# Shaping a minibinder against coenzyme PQQ synthesis protein D

How can a binder cover an oily patch ringed by negative charge? That is the problem posed by this site on bacterial coenzyme PQQ synthesis protein D, where nonpolar helix faces and exposed strands lie among aspartates and glutamates. Every structure and outcome here is a computed prediction, not an assay result.

The target: MGTNGISQESLVSQVKDIVASDIDDEKVMMSIEKGNYYGLDPVGSRVWELMEKPIKVSELIGALLGRYEVDRQTCEEDVLAFLRELHEAGIVRIEG

The starting 80-residue minibinder: HLKYYVYVPYIYPFNFNKKKPKKGIIIEIVEEYIVDANDKELVKEYNEKAEKYKKPGGYLVFKKEIDGKEVYIYFFLKKR

Computed backbone of the complex, before any changes:
């Protein structure tokens, strides 16, 4: 919707070659193939965990709205922006 | 017995709680090893060490060229 190639109907999942370390409620992750590492704050870490198996973006948004006190528009915009960042980094799988 | 800190920026900082958000994670490196990528026995040893470390504190590894030689650098993290 607001991001190129990713919509609320998109099916998303983790790329498999990521090593992640839990630090409190946050994550530091590394792509072994690319040699890059990435930080996830507590909300981003939760979204990452929800993507362990393929999940629809609308279902991700619904899960976050049920867990956090946030309005729908903000949640939708942030989730799509987050997924766009993951996609640009090559660490999210998007399926049709 | 060297230790130091690395700053890892968030790929995307959420701000659902309207609190002042952090912009990244500070991690404490408690062990660092630089291993010649061509020394297959030593690489195997450090991969096994990393596997044992994976659950409680985790590790990071990346490949770098130092003086024309490829190395693996292993960082072992302190669990918080």
């Amino acid at each position: 919707m607001g991001t190129n190639g990713i919509s609320q109907e998109s099916l998303v999942s983790q790329v498999k070659d990521i090593v992640a370390s839990d630090i409190d409620d946050e994550k530091v992750m590394m792509s072994i193939e690319k040699g890059n590492y990435y930080g996830l704050d507590p909300v981003g870490s939760r979204v990452w965990e929800l993507m362990e198996k393929p999940i629809k973006v609308s279902e991700l948004i619904g899960a976050l709205l049920g867990r956090y006190e946030v309005d729908r528009q903000t949640c939708e915009e942030d989730v799509l922006a987050f997924l766009r960042e993951l996609h640009e980094a090559g660490i999210v799988r998007i399926e049709g | 017995h060297l230790k130091y800190y690395v700053y890892v920026p968030y790929i995307y900082p959420f701000n659902f709680n309207k609190k002042k958000p952090k912009k990244g994670i500070i991690i404490e490196i408690v062990e660092e090893y630089i291993v010649d990528a061509n020394d297959k026995e030593l690489v195997k040893e450090y991969n096994e060490k990393a596997e044992k470390y994976k659950k409680p504190g985790g590790y990071l590894v990346f490949k770098k060229e130092i003086d024309g030689k490829e190395v693996y650098i292993y960082f072992f993290l302190k669990k918080r």

Each trial mutates the binder and is compared with the best design so far.

## The helical face and the neighboring sheet

Binder Tyr12 hydrogen-bonds to target Asp78 and rests against Ala81 and Phe82. Does lysine in place of Tyr12 make the binder less effective? No, it is predicted to be more effective, and the mutation is kept. Lysine retains those neighbors, forms a salt bridge with Asp78 and adds a backbone hydrogen bond with target Glu85. It probably suits this spot because its carbon chain can cover nonpolar surface while its tip meets an acid.

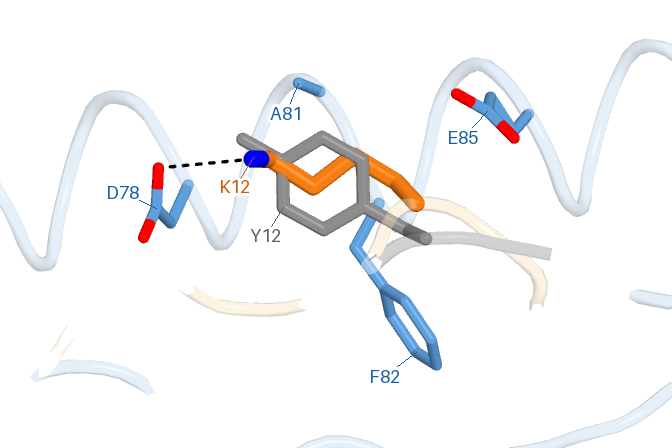
Lysine in place of Tyr12 near target Asp78, Ala81, Phe82 and Glu85, with the old side chain gray, the new one orange and target residues blue. These views use one predicted model apiece and draw its polar contacts as dashes; the discussion ignores those that don't recur across predictions.

Binder Leu60 lies against target Val19, Ala20 and Ser21. True or false: isoleucine in place of Leu60 loosens binding? False; predicted binding is roughly equal, and leucine stays. Isoleucine gives up Ala20 but keeps the other two, suggesting some tolerance for shape here.

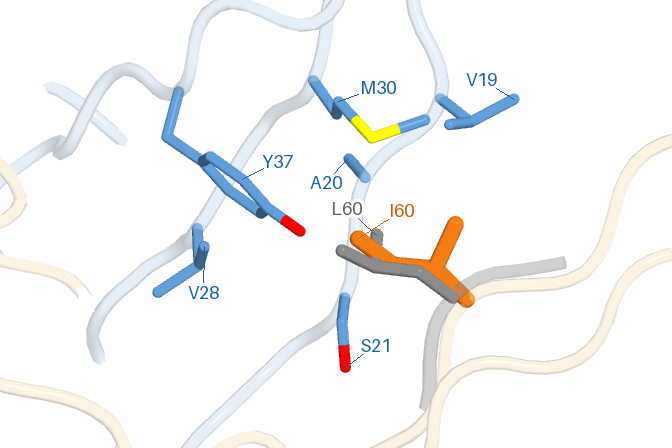
Isoleucine in place of Leu60, near target Val19, Ala20 and Ser21.

## The loop along the helices

Binder Asn15 makes a backbone hydrogen bond with target Asp78, while Lys18 only grazes target Asp71. With arginine in place of Asn15 and glycine in place of Lys18, would binding suffer? No, it is predicted to improve, and both mutations carry forward. Arginine adds salt bridges to target Glu77 and Asp78, while glycine makes no lasting contact. Charge pairing is a plausible cause, though this trial cannot separate the two mutations.

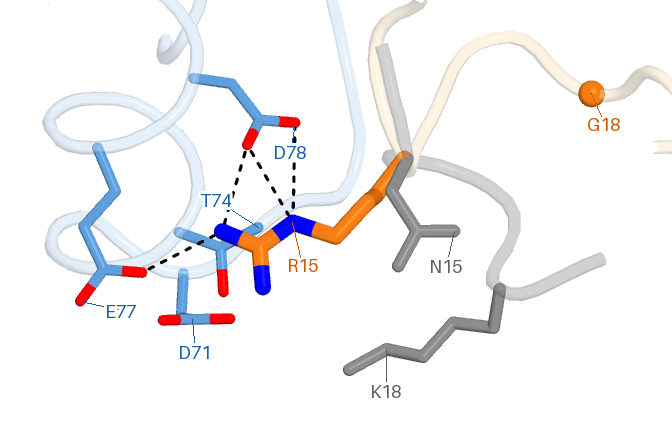
Arginine in place of Asn15 and glycine in place of Lys18, with target Asp71, Glu77 and Asp78.

Binder Phe14 nestles among target Val43, Gly44, Asp78, Val79 and Phe82, with a backbone hydrogen bond to Asp41. Does arginine in place of Phe14, together with valine in place of the sheet-facing Leu60, strengthen binding? No, predicted binding weakens sharply. Valine keeps leucine's contacts, but arginine abandons the pocket for target Glu85. The vacated pocket is the likelier culprit.

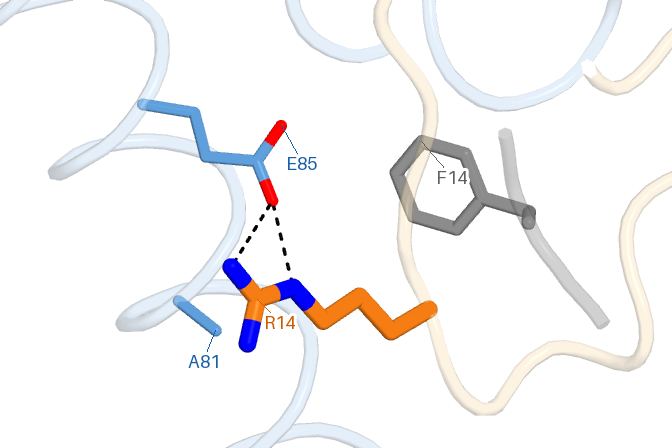
Arginine in place of Phe14 near target Ala81 and Glu85, with the old binder laid onto the new pose.

## The strand edge and the adjoining loop

Binder Val8 touches target Val28, Tyr37 and Tyr38, while Tyr10 hydrogen-bonds to target Glu26 and covers Gly39 and Leu40. With isoleucine in place of Val8 and glutamine in place of Tyr10, is affinity gained or lost? It is predicted to be lost. Isoleucine keeps the same partners, whereas glutamine leaves Glu26 and touches Asp41. The missing hydrogen bond may matter, but either mutation could contribute.

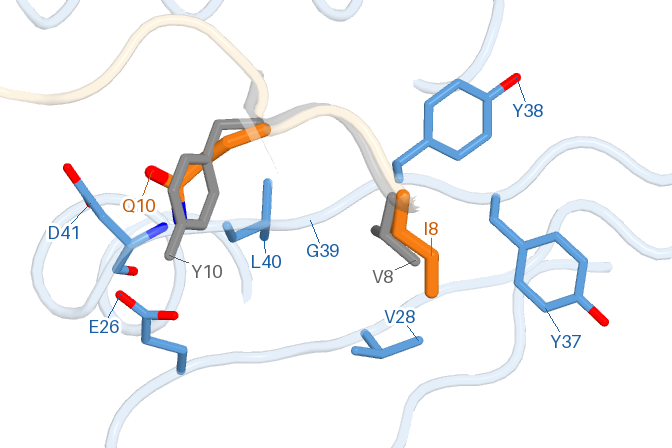
Isoleucine in place of Val8 and glutamine in place of Tyr10, with target Glu26, Val28 and Tyr37 through Asp41.

Binder Lys12 spans the target helix from Asp78 to Glu85. With tyrosine in place of Lys12, would the binder hold on more firmly? No, less firmly, by prediction. This reversal trades the Asp78 salt bridge for a neutral hydrogen bond and loses Glu85, supporting the case for positive charge here.

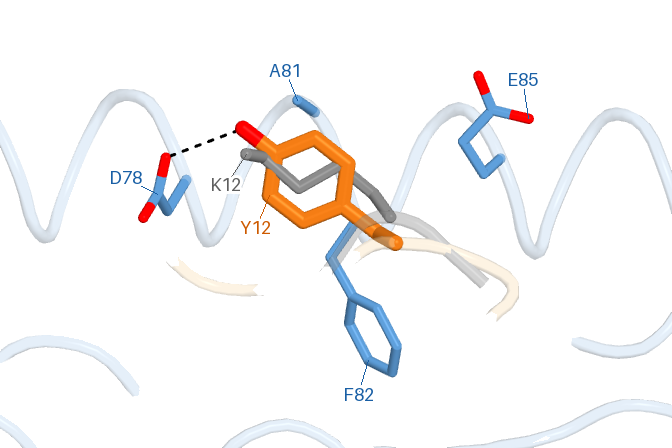
Tyrosine in place of Lys12, near target Asp78 and Glu85.

Binder Val6 touches target Tyr37. Binder Ile11 sits among target Tyr38, Leu40, Phe82 and Leu86, pairing its backbone with Gly39. Do isoleucine in place of Val6 and glutamate in place of Ile11 make the binder less effective? Yes, it is predicted to be far less effective. Position 6 keeps its contact, but glutamate loses Phe82 and approaches target Glu85. An acid in oily surroundings, beside another acid, is probably costly, although it is not tested alone.

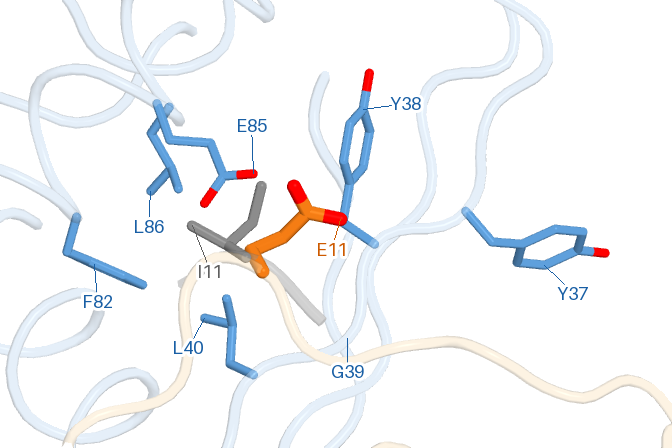
Glutamate in place of Ile11, with target Tyr38, Leu40, Phe82, Glu85 and Leu86.

## The pocket and its rim

Binder Phe14 occupies the pocket between target Val43 and Phe82. True or false: tyrosine in place of Phe14 loosens binding? True; predicted binding is much weaker. Tyrosine keeps the pocket contacts and even reaches target Val47, but binder Lys12 loses its salt bridge. The hydroxyl may be hard to bury without disturbing the loop, so extra contact need not mean a better fit.

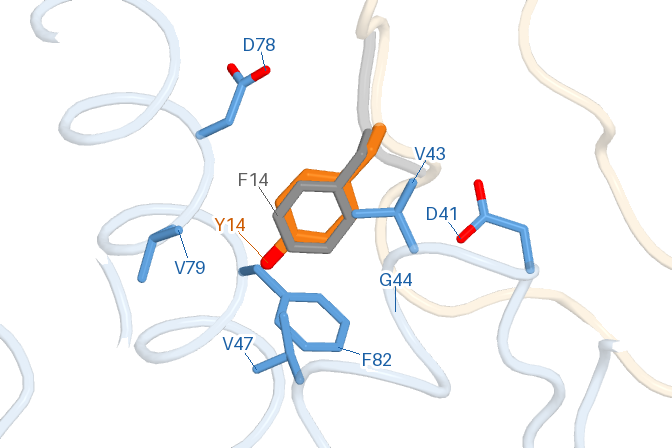
Tyrosine in place of Phe14, among target Val43, Val47, Val79 and Phe82.

Binder Lys12 and Arg15 both pair with target Asp78, and Arg15 also with Glu77. With phenylalanine in place of Lys12 and serine in place of Arg15, would binding suffer? Yes, the model says it would. Phenylalanine still lies on the helix, but serine has no stable partner. Losing the salt bridges from both positions is the likely cost.

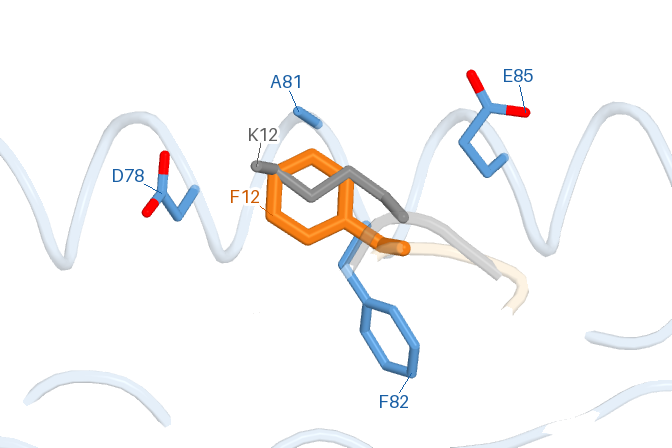
Phenylalanine in place of Lys12, near target Asp78, Ala81, Phe82 and Glu85.

Binder Lys12 contacts both target Asp78 and Glu85. Does phenylalanine in place of Lys12, on its own, strengthen binding? No, predicted binding weakens greatly. The ring touches Asp78, Ala81 and Phe82 but offers the acids no polar partner. The contacts do not explain why this fares worse than the preceding double mutation.

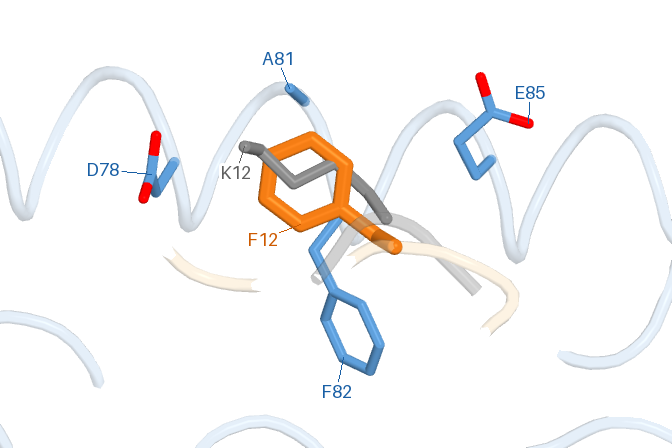
Phenylalanine alone in place of Lys12, with target Asp78, Ala81, Phe82 and Glu85.

Binder Phe14 fills the pocket, while Gly58 merely brushes target Ser21 and Asp22. With serine in place of Phe14 and tyrosine in place of Gly58, does affinity rise or fall? The prediction is that it falls. Serine keeps only target Val43 and the backbone bond to Asp41, and tyrosine gains no real purchase. An underfilled pocket is a reasonable, though unisolated, explanation.

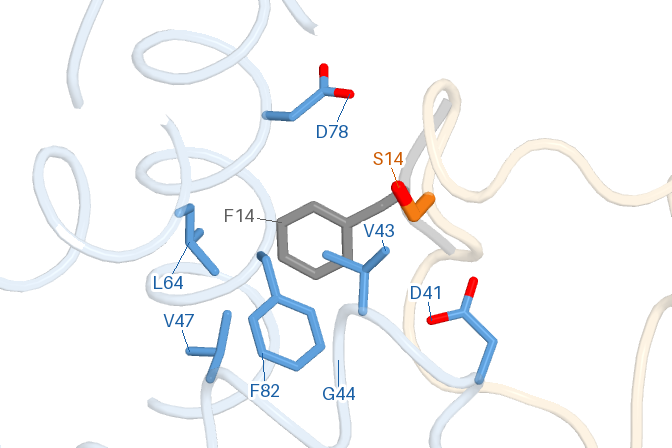
Serine in place of Phe14, with target Asp41, Val43 and Phe82.

Near the pocket-filling Phe14, binder Asn17 hydrogen-bonds to target Asp41. With leucine in place of Phe14 and methionine in place of Asn17, would the grip be firmer? No, it is predicted to be far weaker. Leucine misses target Gly44, methionine exchanges the Asp41 bond for contact with Val43, and binder Lys12 loses its salt bridge. Pocket and rim may both be paying a price.

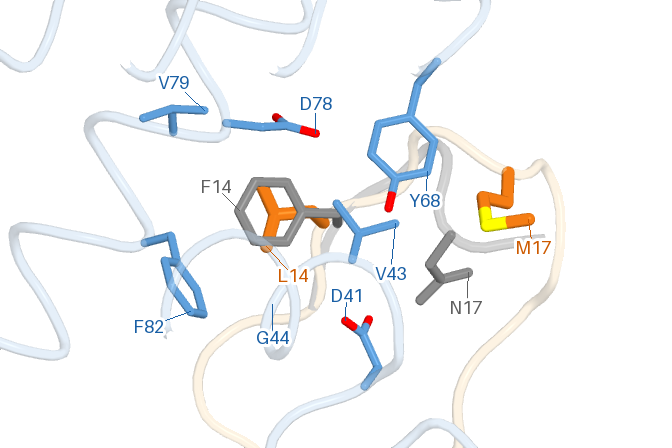
Leucine in place of Phe14 and methionine in place of Asn17, near target Asp41, Val43 and Phe82.

Binder Pro9 makes a backbone hydrogen bond with target Gly39, and Lys12 pairs with target Asp78. Do phenylalanine in place of Pro9 and tyrosine in place of Lys12 make the binder less effective? Yes, less effective in the model. Phenylalanine adds a backbone bond to target Tyr37 and touches Tyr38, while tyrosine retains the helix contacts without the salt bridge. Tyrosine alone was already unfavorable, and the new strand contacts apparently do not compensate.

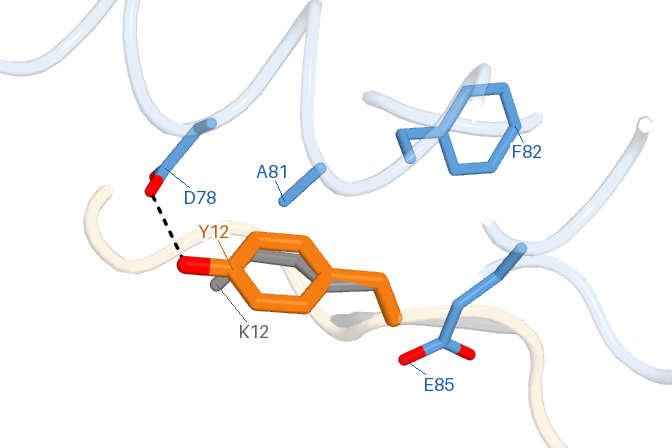
Tyrosine in place of Lys12, beside target Asp78, Ala81, Phe82 and Glu85.

## Across the sheet and the helical rim

Binder Phe75 leans on target Met30. True or false: arginine in place of Phe75 loosens binding? False; predicted binding tightens, and arginine is adopted. It gives up Met30 and hydrogen-bonds to target Tyr37, while binder Gly57 gains a backbone bond with target Ser21. A long hydrogen-bond donor may suit this spot better than a nonpolar ring.

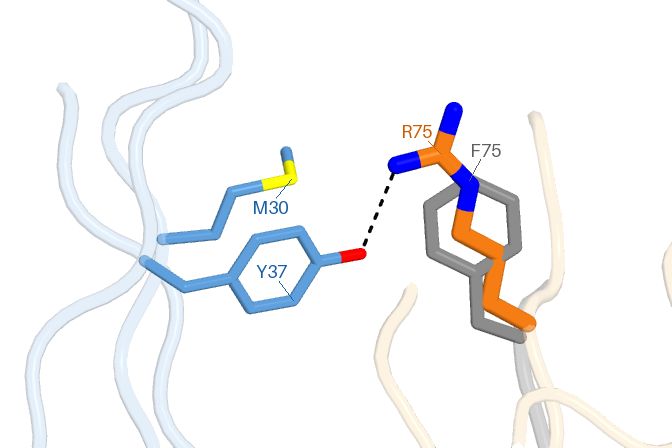
Arginine in place of Phe75, with target Met30 and Tyr37.

Binder Lys12 and Arg15 supply the salt bridges to target Glu77 and Asp78. With methionine in place of Lys12 and histidine in place of Arg15, would binding suffer? Yes, it is expected to. Methionine preserves much of lysine's packing, but histidine keeps only a backbone bond with Asp78. Neither forms a salt bridge, suggesting that shape alone is not enough on this rim.

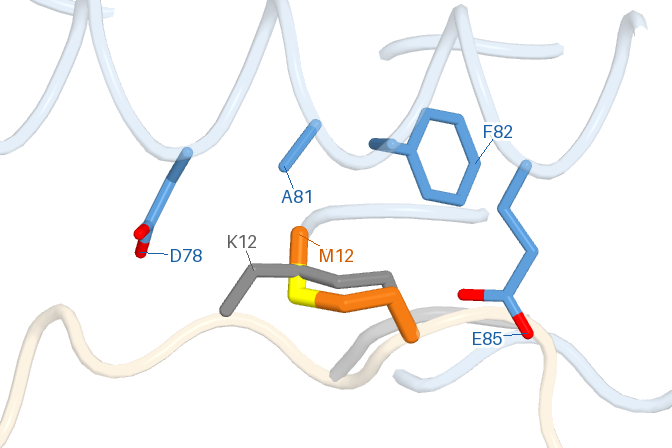
Methionine in place of Lys12, near target Asp78, Ala81, Phe82 and Glu85.

Binder Ile27 rests on target Ile23 and Val28. Does glutamate in place of Ile27 strengthen binding? No, predicted binding drops steeply. Glutamate touches the same two residues, so the likely problem is chemical: a carboxylate sheds water to lie against hydrocarbon, on an already acidic target.

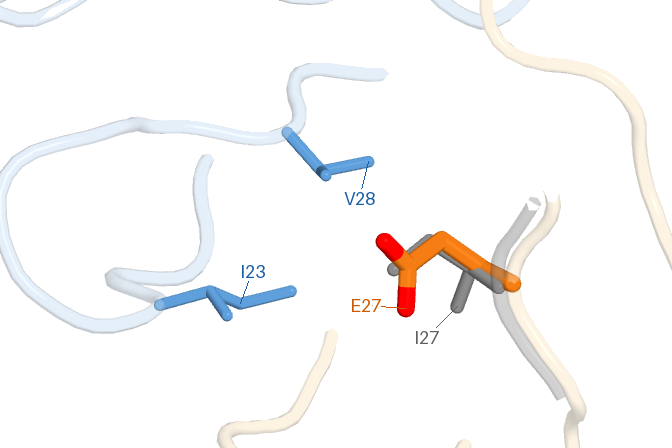
Glutamate in place of Ile27, against target Ile23 and Val28.

Binder Arg75 hydrogen-bonds to target Tyr37. With alanine in place of Arg75, does the binder gain or lose affinity? It loses predicted affinity. Alanine makes no sustained contact, and binder Gly57 loses its bond with target Ser21. This suggests that arginine contributes something beyond the removal of phenylalanine.

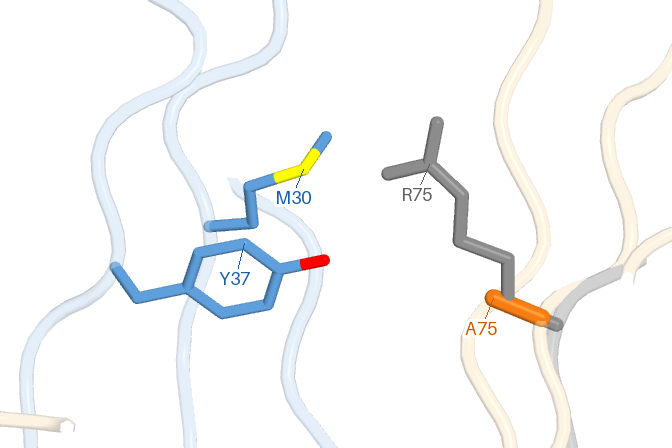
Alanine in place of Arg75, with target Met30 and Tyr37.

## The pocket between the helices

Binder Phe14 lies against target Val43, Gly44, Val79 and Phe82, close to Asp78. With lysine in place of Phe14, would the binder hold more firmly? No, much less firmly, by prediction. Lysine only skims Asp78, and binder Lys12 loses its salt bridge. Positive charge seems ill suited to this nonpolar hollow, despite the acids nearby.

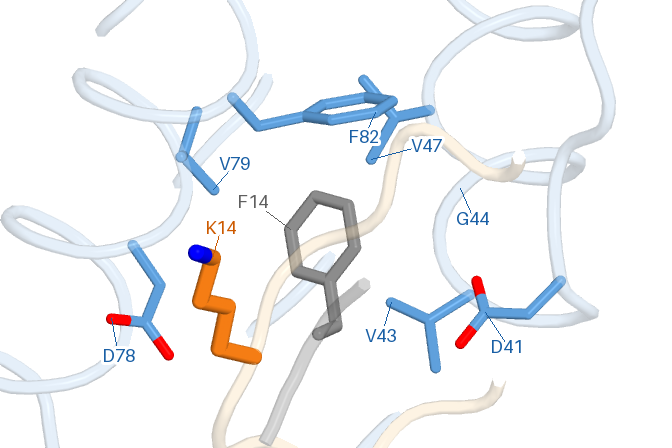
Lysine in place of Phe14, with target Val43, Asp78, Val79 and Phe82.

Binder Phe14 combines pocket packing with a backbone bond to target Asp41. Does leucine in place of Phe14, alone, make the binder less effective? Yes, it is predicted to be less effective. Leucine keeps most pocket contacts but loses Gly44 and the Asp41 bond, and the Lys12 salt bridge disappears. The flat ring probably provides a fit that oiliness alone cannot.

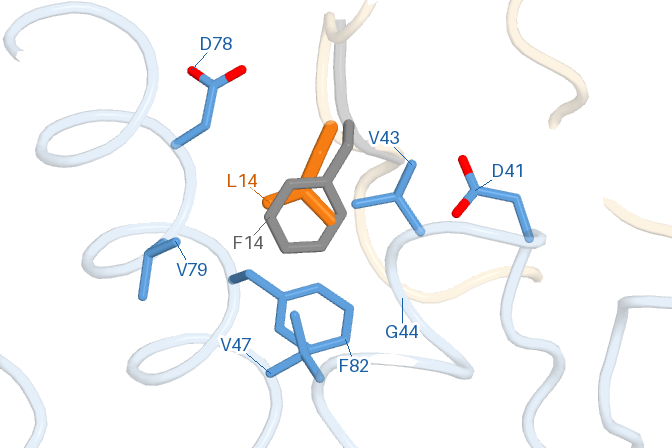
Leucine in place of Phe14, among target Asp41, Val43, Gly44 and Phe82.

## What this target wants

The best design overall carries lysine in place of Tyr12, arginine in place of Asn15, glycine in place of Lys18 and arginine in place of Phe75. It is predicted to bind far better than the starting design, with a confidently modelled interface.

Its sequence: HLKYYVYVPYIKPFRFNGKKPKKGIIIEIVEEYIVDANDKELVKEYNEKAEKYKKPGGYLVFKKEIDGKEVYIYRFLKKR

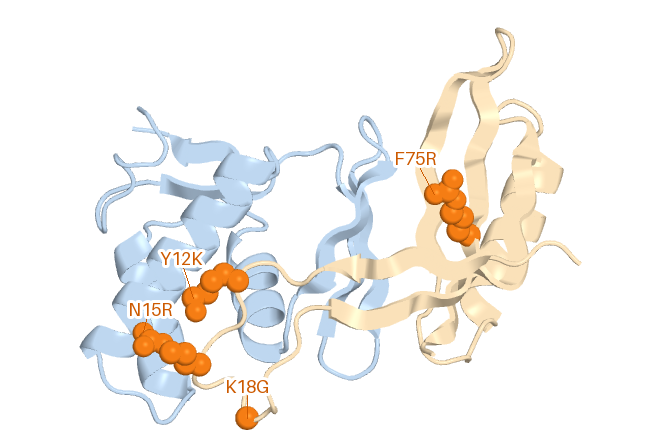
The final complex, with the target pale blue, the binder pale orange and side chains that differ from the start as orange spheres.

The predictions favor a nonpolar center with a positively charged rim. Binder position 14 does best with phenylalanine in the pocket between target Val43 and Phe82. Binder positions 11 and 27 suit nonpolar side chains such as isoleucine, and position 60 accepts leucine or isoleucine. Backbone bonds from binder positions 9 and 11 hold target Gly39.

Around that center, the predictions favor binder Lys12 and, on evidence from paired mutations, Arg15, facing target Asp78 and Glu77. Binder Arg75 supplies a hydrogen bond to target Tyr37. Binder Tyr10 and Asn17, bonded to target Glu26 and Asp41, look worth keeping, though neither is tested alone.

They disfavor acids against the oily patches, uncharged replacements for binder Lys12, and any charged, polar or smaller substitute for binder Phe14.